Student: The target is a RimI-like acetylase from Runella: MAHFRIATTNDIETIAHLHAASWKTTYRGMLSDDYLDNHVTADRIKVWTERIEQPAENQRIILCVDDQERAMGFVCAYGSSTDPFGTFIDNLHAAPELKGRGVGRKLMRKVYEWSLEVYHQPKLYLKVLEDNLPARGFYEKVGGTNQATLTEVMPGGSTVKACRFVWDTFEF

The starting binder is a nanobody, numbered sequentially rather than by an antibody scheme: QVQLVESGGGLVQPGGRLRLSCAASGFSFSYYNMQWYRQSPGTERELVAAIGNVGGKTDYGDSVKGRFTISRDNAKTTVYLEMNSLKPEDTATYYCSASPDWFPYWGRGTQVTVSS

Co-folded model of the target and the binder:
């Protein structure tokens, strides 16, 4: 059974390792091998330590866990009442063995509910690597619109093309 | 709390040069990509230059390649933009940006005006 809860400082290493492991497999061929093989884990530990210990006022990190408190996925979002595209989903990751179990959709639903309650903001958006076709397919399936292609700089210094996906509401 | 404070903007003649600085605090600077963006009225912000957190890899917008140089000093937690051979079309508000992945933190911007 999946449970959803707000992340705490006890979750830092769990989230960092899940994020790094997801990038090592999903972003292979999109980010540099040197970064993925040699830097991503330490980099993610540092980033998630800072984000969880010194959270921004508008930050929300939601963890999905099983009955044994093992991490199944997480989402990190930044709420806004004034961003023209709405509340921003910075990270959305689910463990690979959980494909098709709706963890990603449910995490997005939790962000949407928080965004409505706290910011009165029905809009959501995120960015996804142009070459990450499985993720793009998922976002289209849950009602996202590919609004623009952007040039972005990712950790490790890679310059990539990313799609901005937008939702006017999230009903899924 | 993340803070990014730009300085060094101003009025300069075509063909002139400027050096922008962005002083950063409130995060582990060496773990973040740093970027410069610019925006003219009625347009979207555009990427001018980027410098990575690993290996110092740089990238530039096509319109500024060969004229602008981004650099960073991790000891001073500062990123720089050296702007040479300035043109009237470089006139914009220049923003410093920091990101550990997708979510950018923004500075307040500094105005650069290239005019005779």
């Amino acid at each position: 059974m999946a449970h959803f809860r707000i992340a705490t400082t006890n979750d830092i290493e769990t989230i960092a390792h899940l994020h790094a492991a997801s990038w090592k497999t999903t972003y292979r061929g999109m980010l540099s091998d040197d970064y993925l093989d040699n830097h991503v884990t330490a980099d993610r530990i540092k980033v998630w330590t800072e984000r969880i210990e010194q959270p921004a006022e508008n930050q929300r990190i939601i963890l999905c866990v099983d009955d044994q408190e093992r991490a199944m996925g997480f989402v990190c979002a930044y709420g806004s009442s004034t961003d023209p595209f709405g509340t921003f989903i910075d990270n959305l990751h689910a463990a690979p063995e959980l494909k098709g179990r709706g963890v990603g959709r449910k995490l997005m639903r939790k962000v949407y509910e928080w965004s409505l309650e706290v910011y009165h903001q029905p809009k959501l958006y995120l960015k996804v690597l142009e070459d990450n076709l499985p993720a793009r397919g998922f976002y289209e399936k849950v009602g996202g619109t590919n609004q623009a292609t952007l040039t972005e700089v990712m950790p490790g210094g890679s310059t990539v093309k990313a799609c901005r996906f937008v939702w006017d509401t999230f009903e899924f | 709390q993340v803070q990014l404070v730009e300085s060094g903007g101003g009025l300069v003649q075509p063909g002139g040069r400027l050096r922008l600085s962005c002083a950063a605090s409130g995060f582990s600077f060496s773990y973040y990509n740093m970027q410069w963006y610019r925006q003219s009225p009625g347009t979207e912000r555009e990427l001018v230059a980027a410098i990575g957190n690993v290996g110092g890899k740089t990238d530039y917008g096509d319109s500024v390649k060969g004229r602008f140089t981004i650099s960073r000093d991790n000891a001073k937690t500062t990123v720089y933009l050296e702007m040479n051979s300035l043109k009237p079309e470089d006139t914009a508000t220049y923003y410093c940006s920091a990101s550990p992945d997708w979510f950018p933190y923004w500075g307040r911007g500094t105005q650069v005006t290239v005019s005779s």

Where do they meet?

Tutor: The site spans target helices carrying Tyr35, Arg44, Glu50 and Arg51, and strands carrying Phe88, Asp90, Val153 and Met154. All structures and binding changes here are computed, not measured.

Student: In the binder's CDR3, Pro100 touches target Arg44 and Val47, Asp101 salt-bridges target Arg44 and Arg51, and Trp102 lies against target Phe88, Asp90 and Met154. With aspartate in place of Pro100, glycine in place of Asp101 and glutamate in place of Trp102, is binding tighter or looser?

Tutor: Far looser, by prediction, with no dependable pose. Losing salt bridges and aromatic packing together probably hurts.

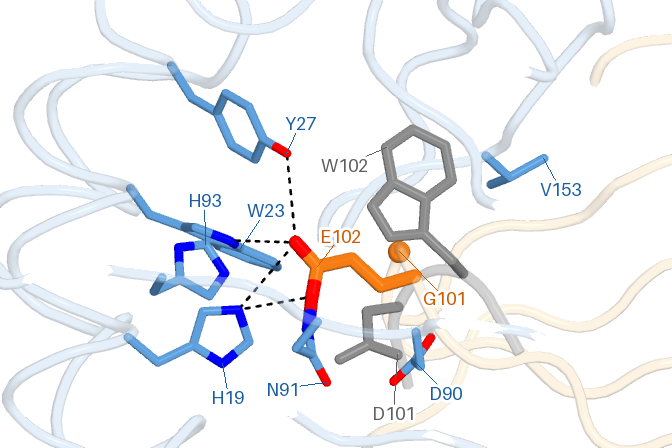
Glutamate in place of Trp102 and glycine in place of Asp101 (old gray, new orange), with target Trp23, Asp90 and Asn91 (blue). Only one of the repeated predictions is pictured each time, with dashes for its possible hydrogen bonds; the description keeps to bonds found in a majority of the models.

Student: Binder Tyr32 hydrogen-bonds target Glu50, and Phe103 contacts target Tyr78, Phe88 and Asp90. Do aspartate in place of Tyr32 and proline in place of Phe103 leave the target bound more firmly?

Tutor: No, much less firmly in the model, and placement is uncertain. Aspartate may repel Glu50, and proline may disrupt a backbone hydrogen bond to Asp90.

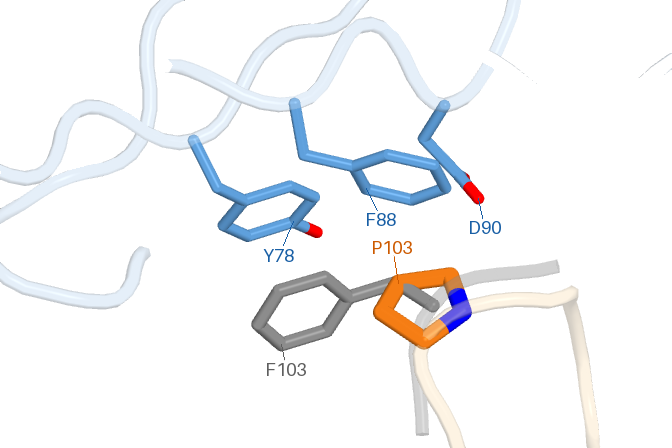
Proline in place of Phe103, with target Tyr78, Phe88 and Asp90.

Student: Binder Phe27 grazes target Glu50, and Ala50 meets target Val153. What would you anticipate from threonine in place of both Phe27 and the salt-bridging Asp101, plus lysine in place of Ala50?

Tutor: A steep predicted decline, without a reliable pose. Lost charge pairing or crowding by lysine could be responsible.

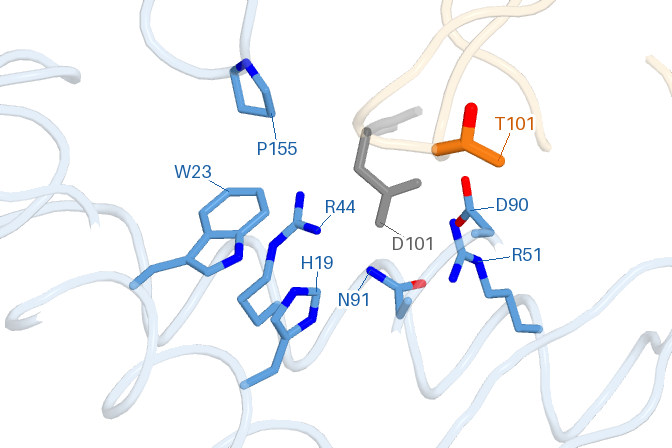
Threonine in place of Asp101, with target Arg44 and Arg51.

Student: Binder Ser28 touches target Lys46 and hydrogen-bonds target Glu50. Does a mutant with isoleucine in place of Ser28, serine in place of Asp101 and phenylalanine in place of Trp102 hold on more tightly?

Tutor: Seemingly not; its modelled grip loosens, and no clear pose emerges. The missing carboxylate is again a suspect.

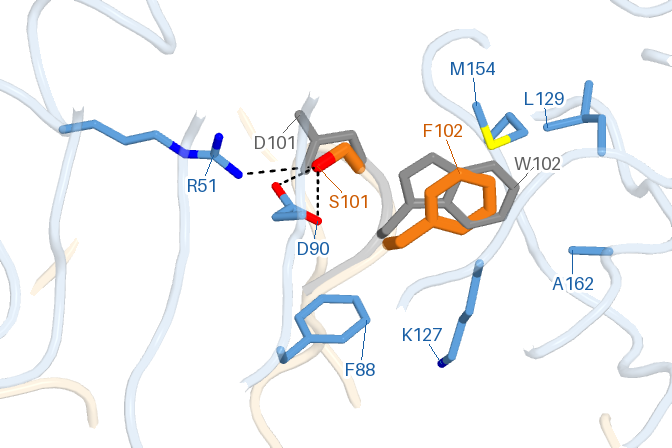
Phenylalanine in place of Trp102 and serine in place of Asp101, with target Arg51 and Phe88.

Student: Binder Tyr31 rests on target Asp43 and Lys46. How does asparagine in place of Tyr31 look, alongside isoleucine in place of Ser28 and phenylalanine in place of Trp102?

Tutor: Promising: predicted binding improves, making this the incumbent, our best so far. Ile28 packs against target Glu50, Asn31 hydrogen-bonds it, and Phe102 fits against target Phe88, Lys127, Leu129 and Met154. No edit earns individual credit, though two also appear in the previous mutant, which deepens suspicion of its Ser101.

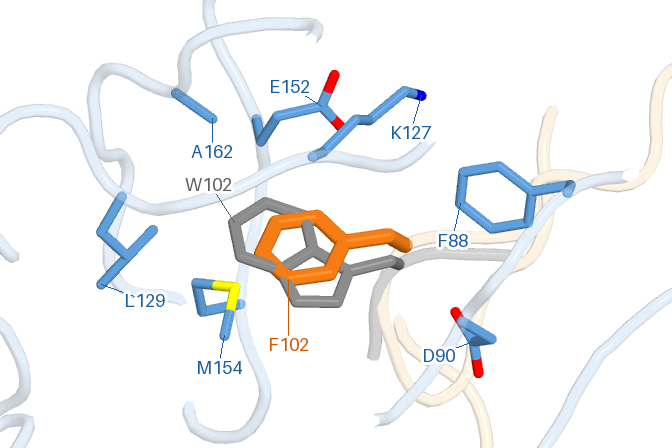
Phenylalanine in place of Trp102, with target Phe88, Leu129 and Met154.

Student: Binder Val54 touches target Tyr35, His39 and Asp43, Gly56 has no steady partner, and Phe103 leans on target Phe88. Do isoleucine in place of Val54, aspartate in place of Gly56 and leucine in place of Phe103 make a weaker or stronger partner?

Tutor: Apparently neither, as computed, so the incumbent stays. Ile54 keeps the same neighbours, Asp56 finds none, and Leu103 reaches target Tyr78 and Phe88. Similar packing plausibly explains the tie.

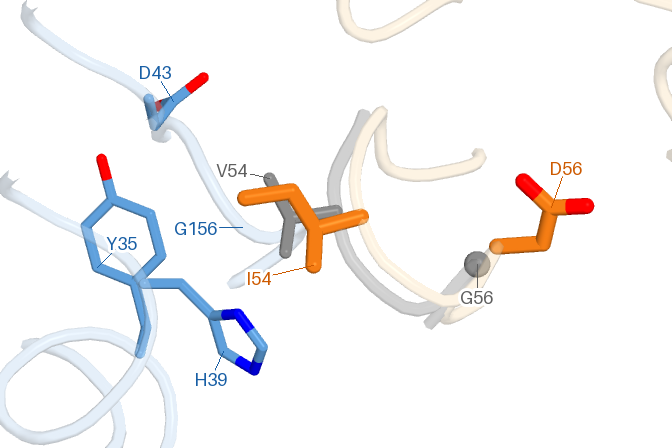
Isoleucine in place of Val54 and aspartate in place of Gly56, with target Tyr35 and His39.

Student: Take serine in place of Val54, beside target Tyr35, and leucine in place of Asp101, beside the target arginines. Tighter or looser than the incumbent?

Tutor: Far looser, the prediction says, with no trustworthy pose. Each edit seems mismatched: polar where packing was, greasy where charges paired.

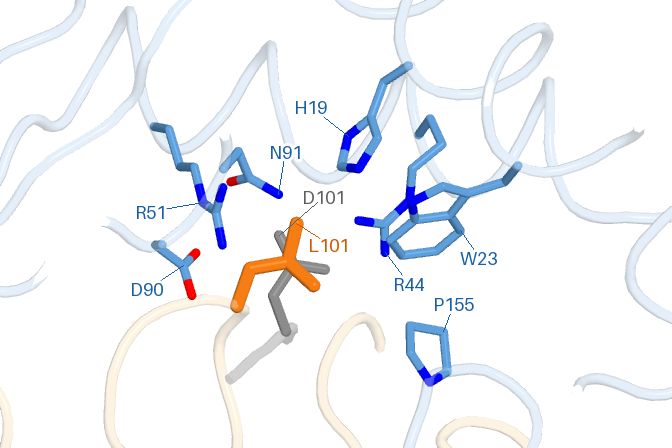
Leucine in place of Asp101, overlaid on the incumbent's pose, with target Arg44 and Arg51.

Student: Does leucine in place of Phe103 alone, at the contact with target Phe88 and Asp90, secure the target more firmly?

Tutor: No, about as firmly in the model, so it isn't kept. Leucine adds packing against target Tyr78 but loses the backbone hydrogen bond to Asp90, perhaps an even trade.

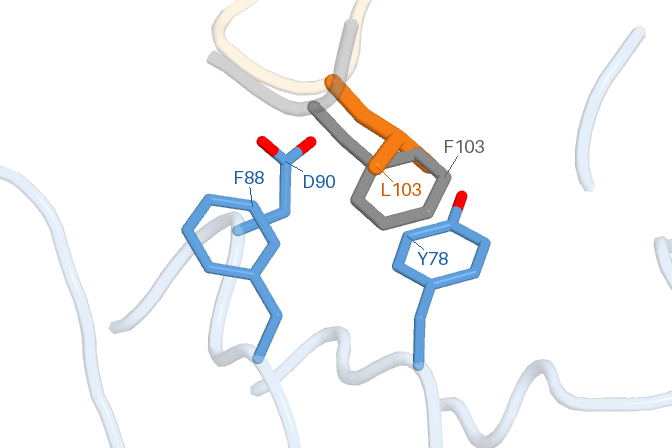
Leucine in place of Phe103, with target Tyr78, Phe88 and Asp90.

Student: What would you expect from just serine in place of Val54, which sits against target Tyr35, His39 and Asp43?

Tutor: A large predicted decline. Serine makes no lasting contact, and binder Pro100 loses its backbone hydrogen bond to target Arg44. This helical patch apparently needs nonpolar bulk.

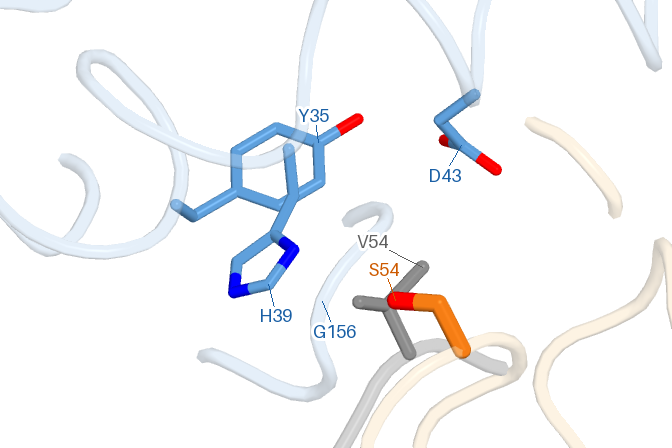
Serine in place of Val54, with target Tyr35, His39 and Asp43.

Student: Binder Lys57 only skims target Gly156, Gly157 and Ser158. Does glutamine in place of Lys57 tighten the hold?

Tutor: Seemingly not; the computed grip stays similar, and lysine remains. Glutamine brushes the same residues, suggesting the charge matters little.

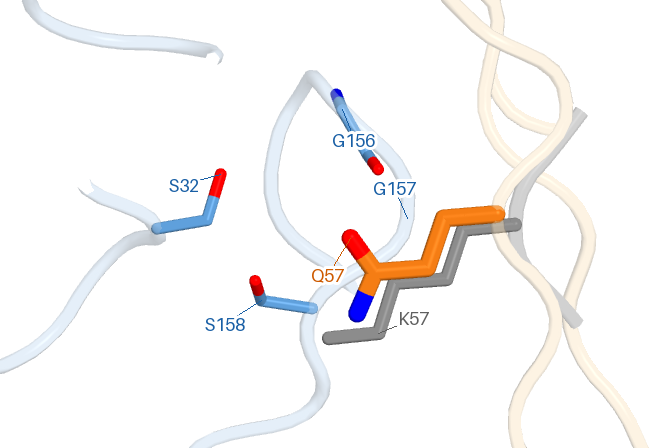
Glutamine in place of Lys57, with target Gly156, Gly157 and Ser158.

Student: Binder Ile28 contacts target Glu50, Asn33 meets target Val153 and hydrogen-bonds Met154's backbone, and Gly52 grazes target Gly156 and Gly157. How do leucine in place of Ile28, arginine in place of Asn33 and tyrosine in place of Gly52 look?

Tutor: Poor; predicted binding deteriorates sharply, leaving the pose unresolved. Two bulky newcomers may not fit so near the target's backbone.

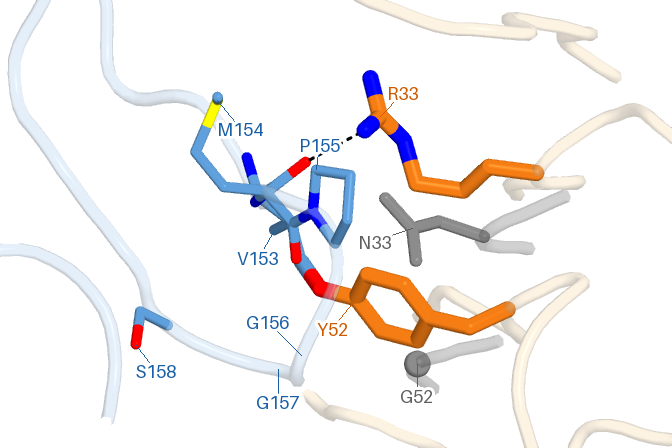
Arginine in place of Asn33 and tyrosine in place of Gly52, with target Val153 through Ser158.

Student: Binder Asn53 hydrogen-bonds target Asp43 and Gly156, as Asp59 does target Thr159. With arginine in place of Asn53, serine in place of Asp59 and valine in place of Asn33, is the mutant weaker or stronger?

Tutor: Weaker, it appears from the model. Ser59 keeps its bond, but Val33 loses the one to target Met154. Arg53 salt-bridges Asp43, yet gives up the Gly156 bond and approaches target Arg44. Lost backbone bonds and repulsion may outweigh the gain.

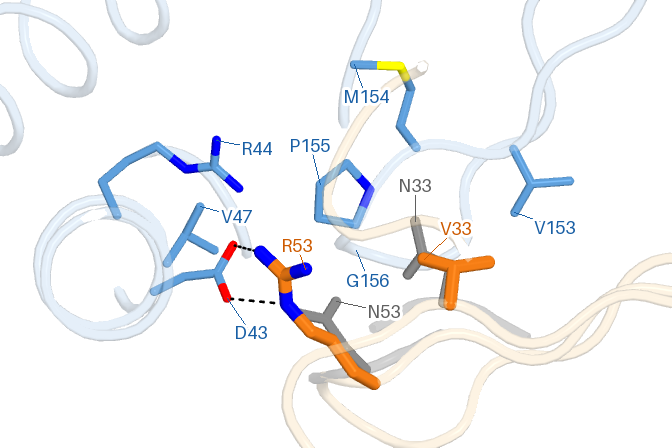
Arginine in place of Asn53 and valine in place of Asn33, with target Asp43, Arg44 and Val153.

Student: Binder Pro100 touches target Val47, and its backbone hydrogen-bonds target Arg44. What do you anticipate from valine in place of Pro100?

Tutor: A predicted improvement, and a new incumbent. Valine still touches Val47 but lacks the hydrogen bond, so the contacts don't explain the gain.

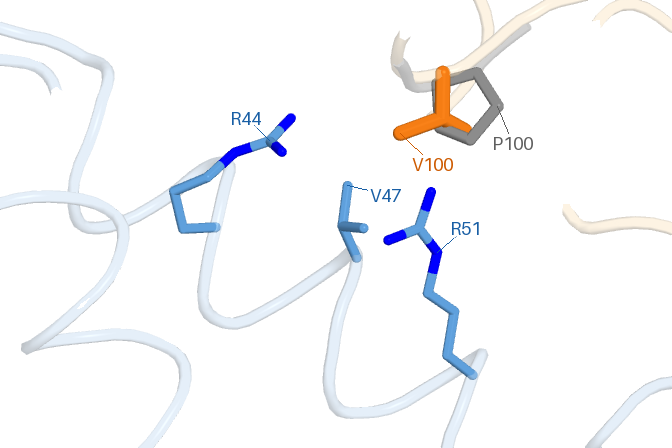
Valine in place of Pro100, with target Arg44, Val47 and Arg51.

Student: Binder Val54 now touches only target His39, while Phe103 contacts target Tyr78, Phe88 and Asp90. Do isoleucine in place of Val54 and leucine in place of Phe103 give a tighter hold?

Tutor: Seemingly yes, by prediction, and both join the incumbent. Ile54 spans target Tyr35, His39 and Asp43, while Leu103 keeps both aromatic neighbours. Fuller packing may help, but this pair merely ties when accompanied by binder Asp56 and Pro100, so context seems to matter.

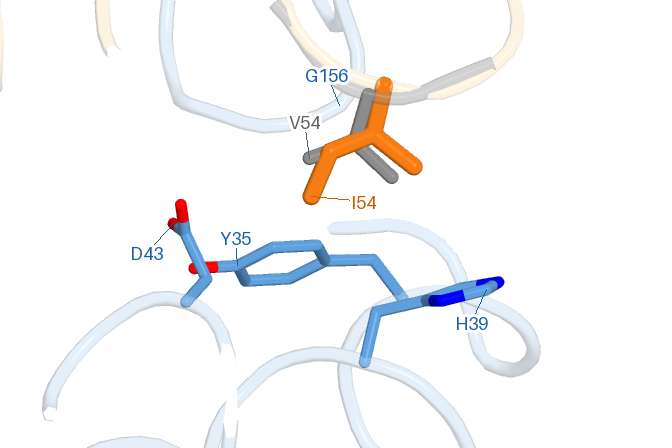
Isoleucine in place of Val54, with target Tyr35, His39 and Asp43.

Student: Binder Phe102 nestles among target Phe88, Lys127, Leu129, Glu152 and Met154. Does asparagine in place of Phe102 make a weaker or stronger partner?

Tutor: Much weaker, as modelled, with no settled pose. A small polar amide probably cannot fill this largely nonpolar pocket.

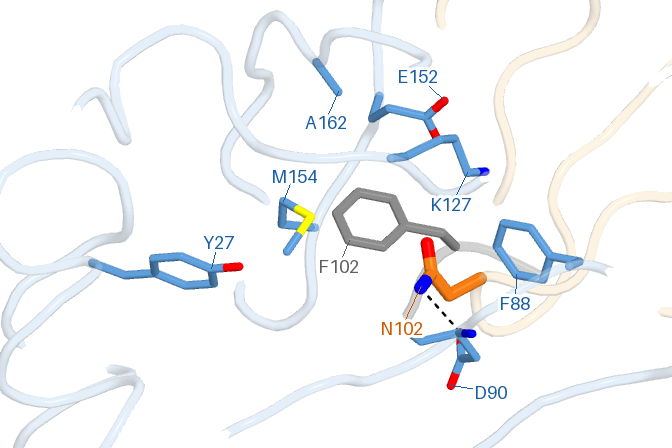
Asparagine in place of Phe102, with target Phe88, Lys127 and Met154.

Student: Which design comes out best?

Tutor: The incumbent carrying Ile28, Asn31, Ile54, Val100, Phe102 and Leu103, predicted to bind far better than the start: QVQLVESGGGLVQPGGRLRLSCAASGFIFSNYNMQWYRQSPGTERELVAAIGNIGGKTDYGDSVKGRFTISRDNAKTTVYLEMNSLKPEDTATYYCSASVDFLPYWGRGTQVTVSS

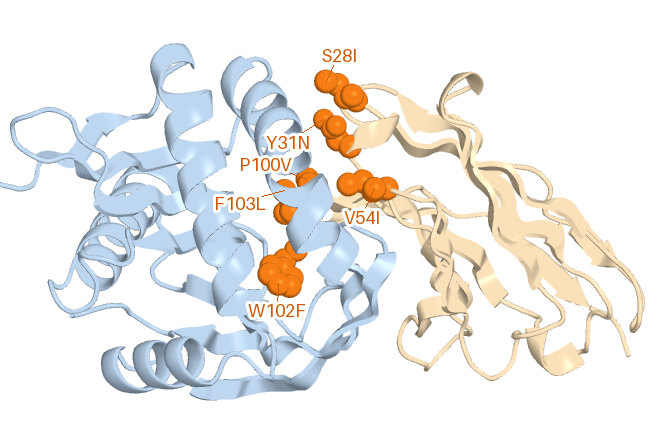
The final complex, target pale blue and binder pale orange, with changed side chains as orange spheres.

Student: What does this target want from a binder?

Tutor: The predictions favor a CDR3 with valine at 100, aspartate at 101 facing target Arg44 and Arg51, an aromatic ring at 102, and leucine or phenylalanine at 103. They also favor a branched hydrophobe at binder position 54 and, more tentatively, asparagines at 33 and 53 bonding to the target's backbone, with Ile28 and Asn31 engaging target Glu50.

They argue against small polar residues at binder positions 54 and 102. Removing Asp101, putting proline at 103 and adding bulk at 33 and 52 also look risky, though those edits appear only in combinations.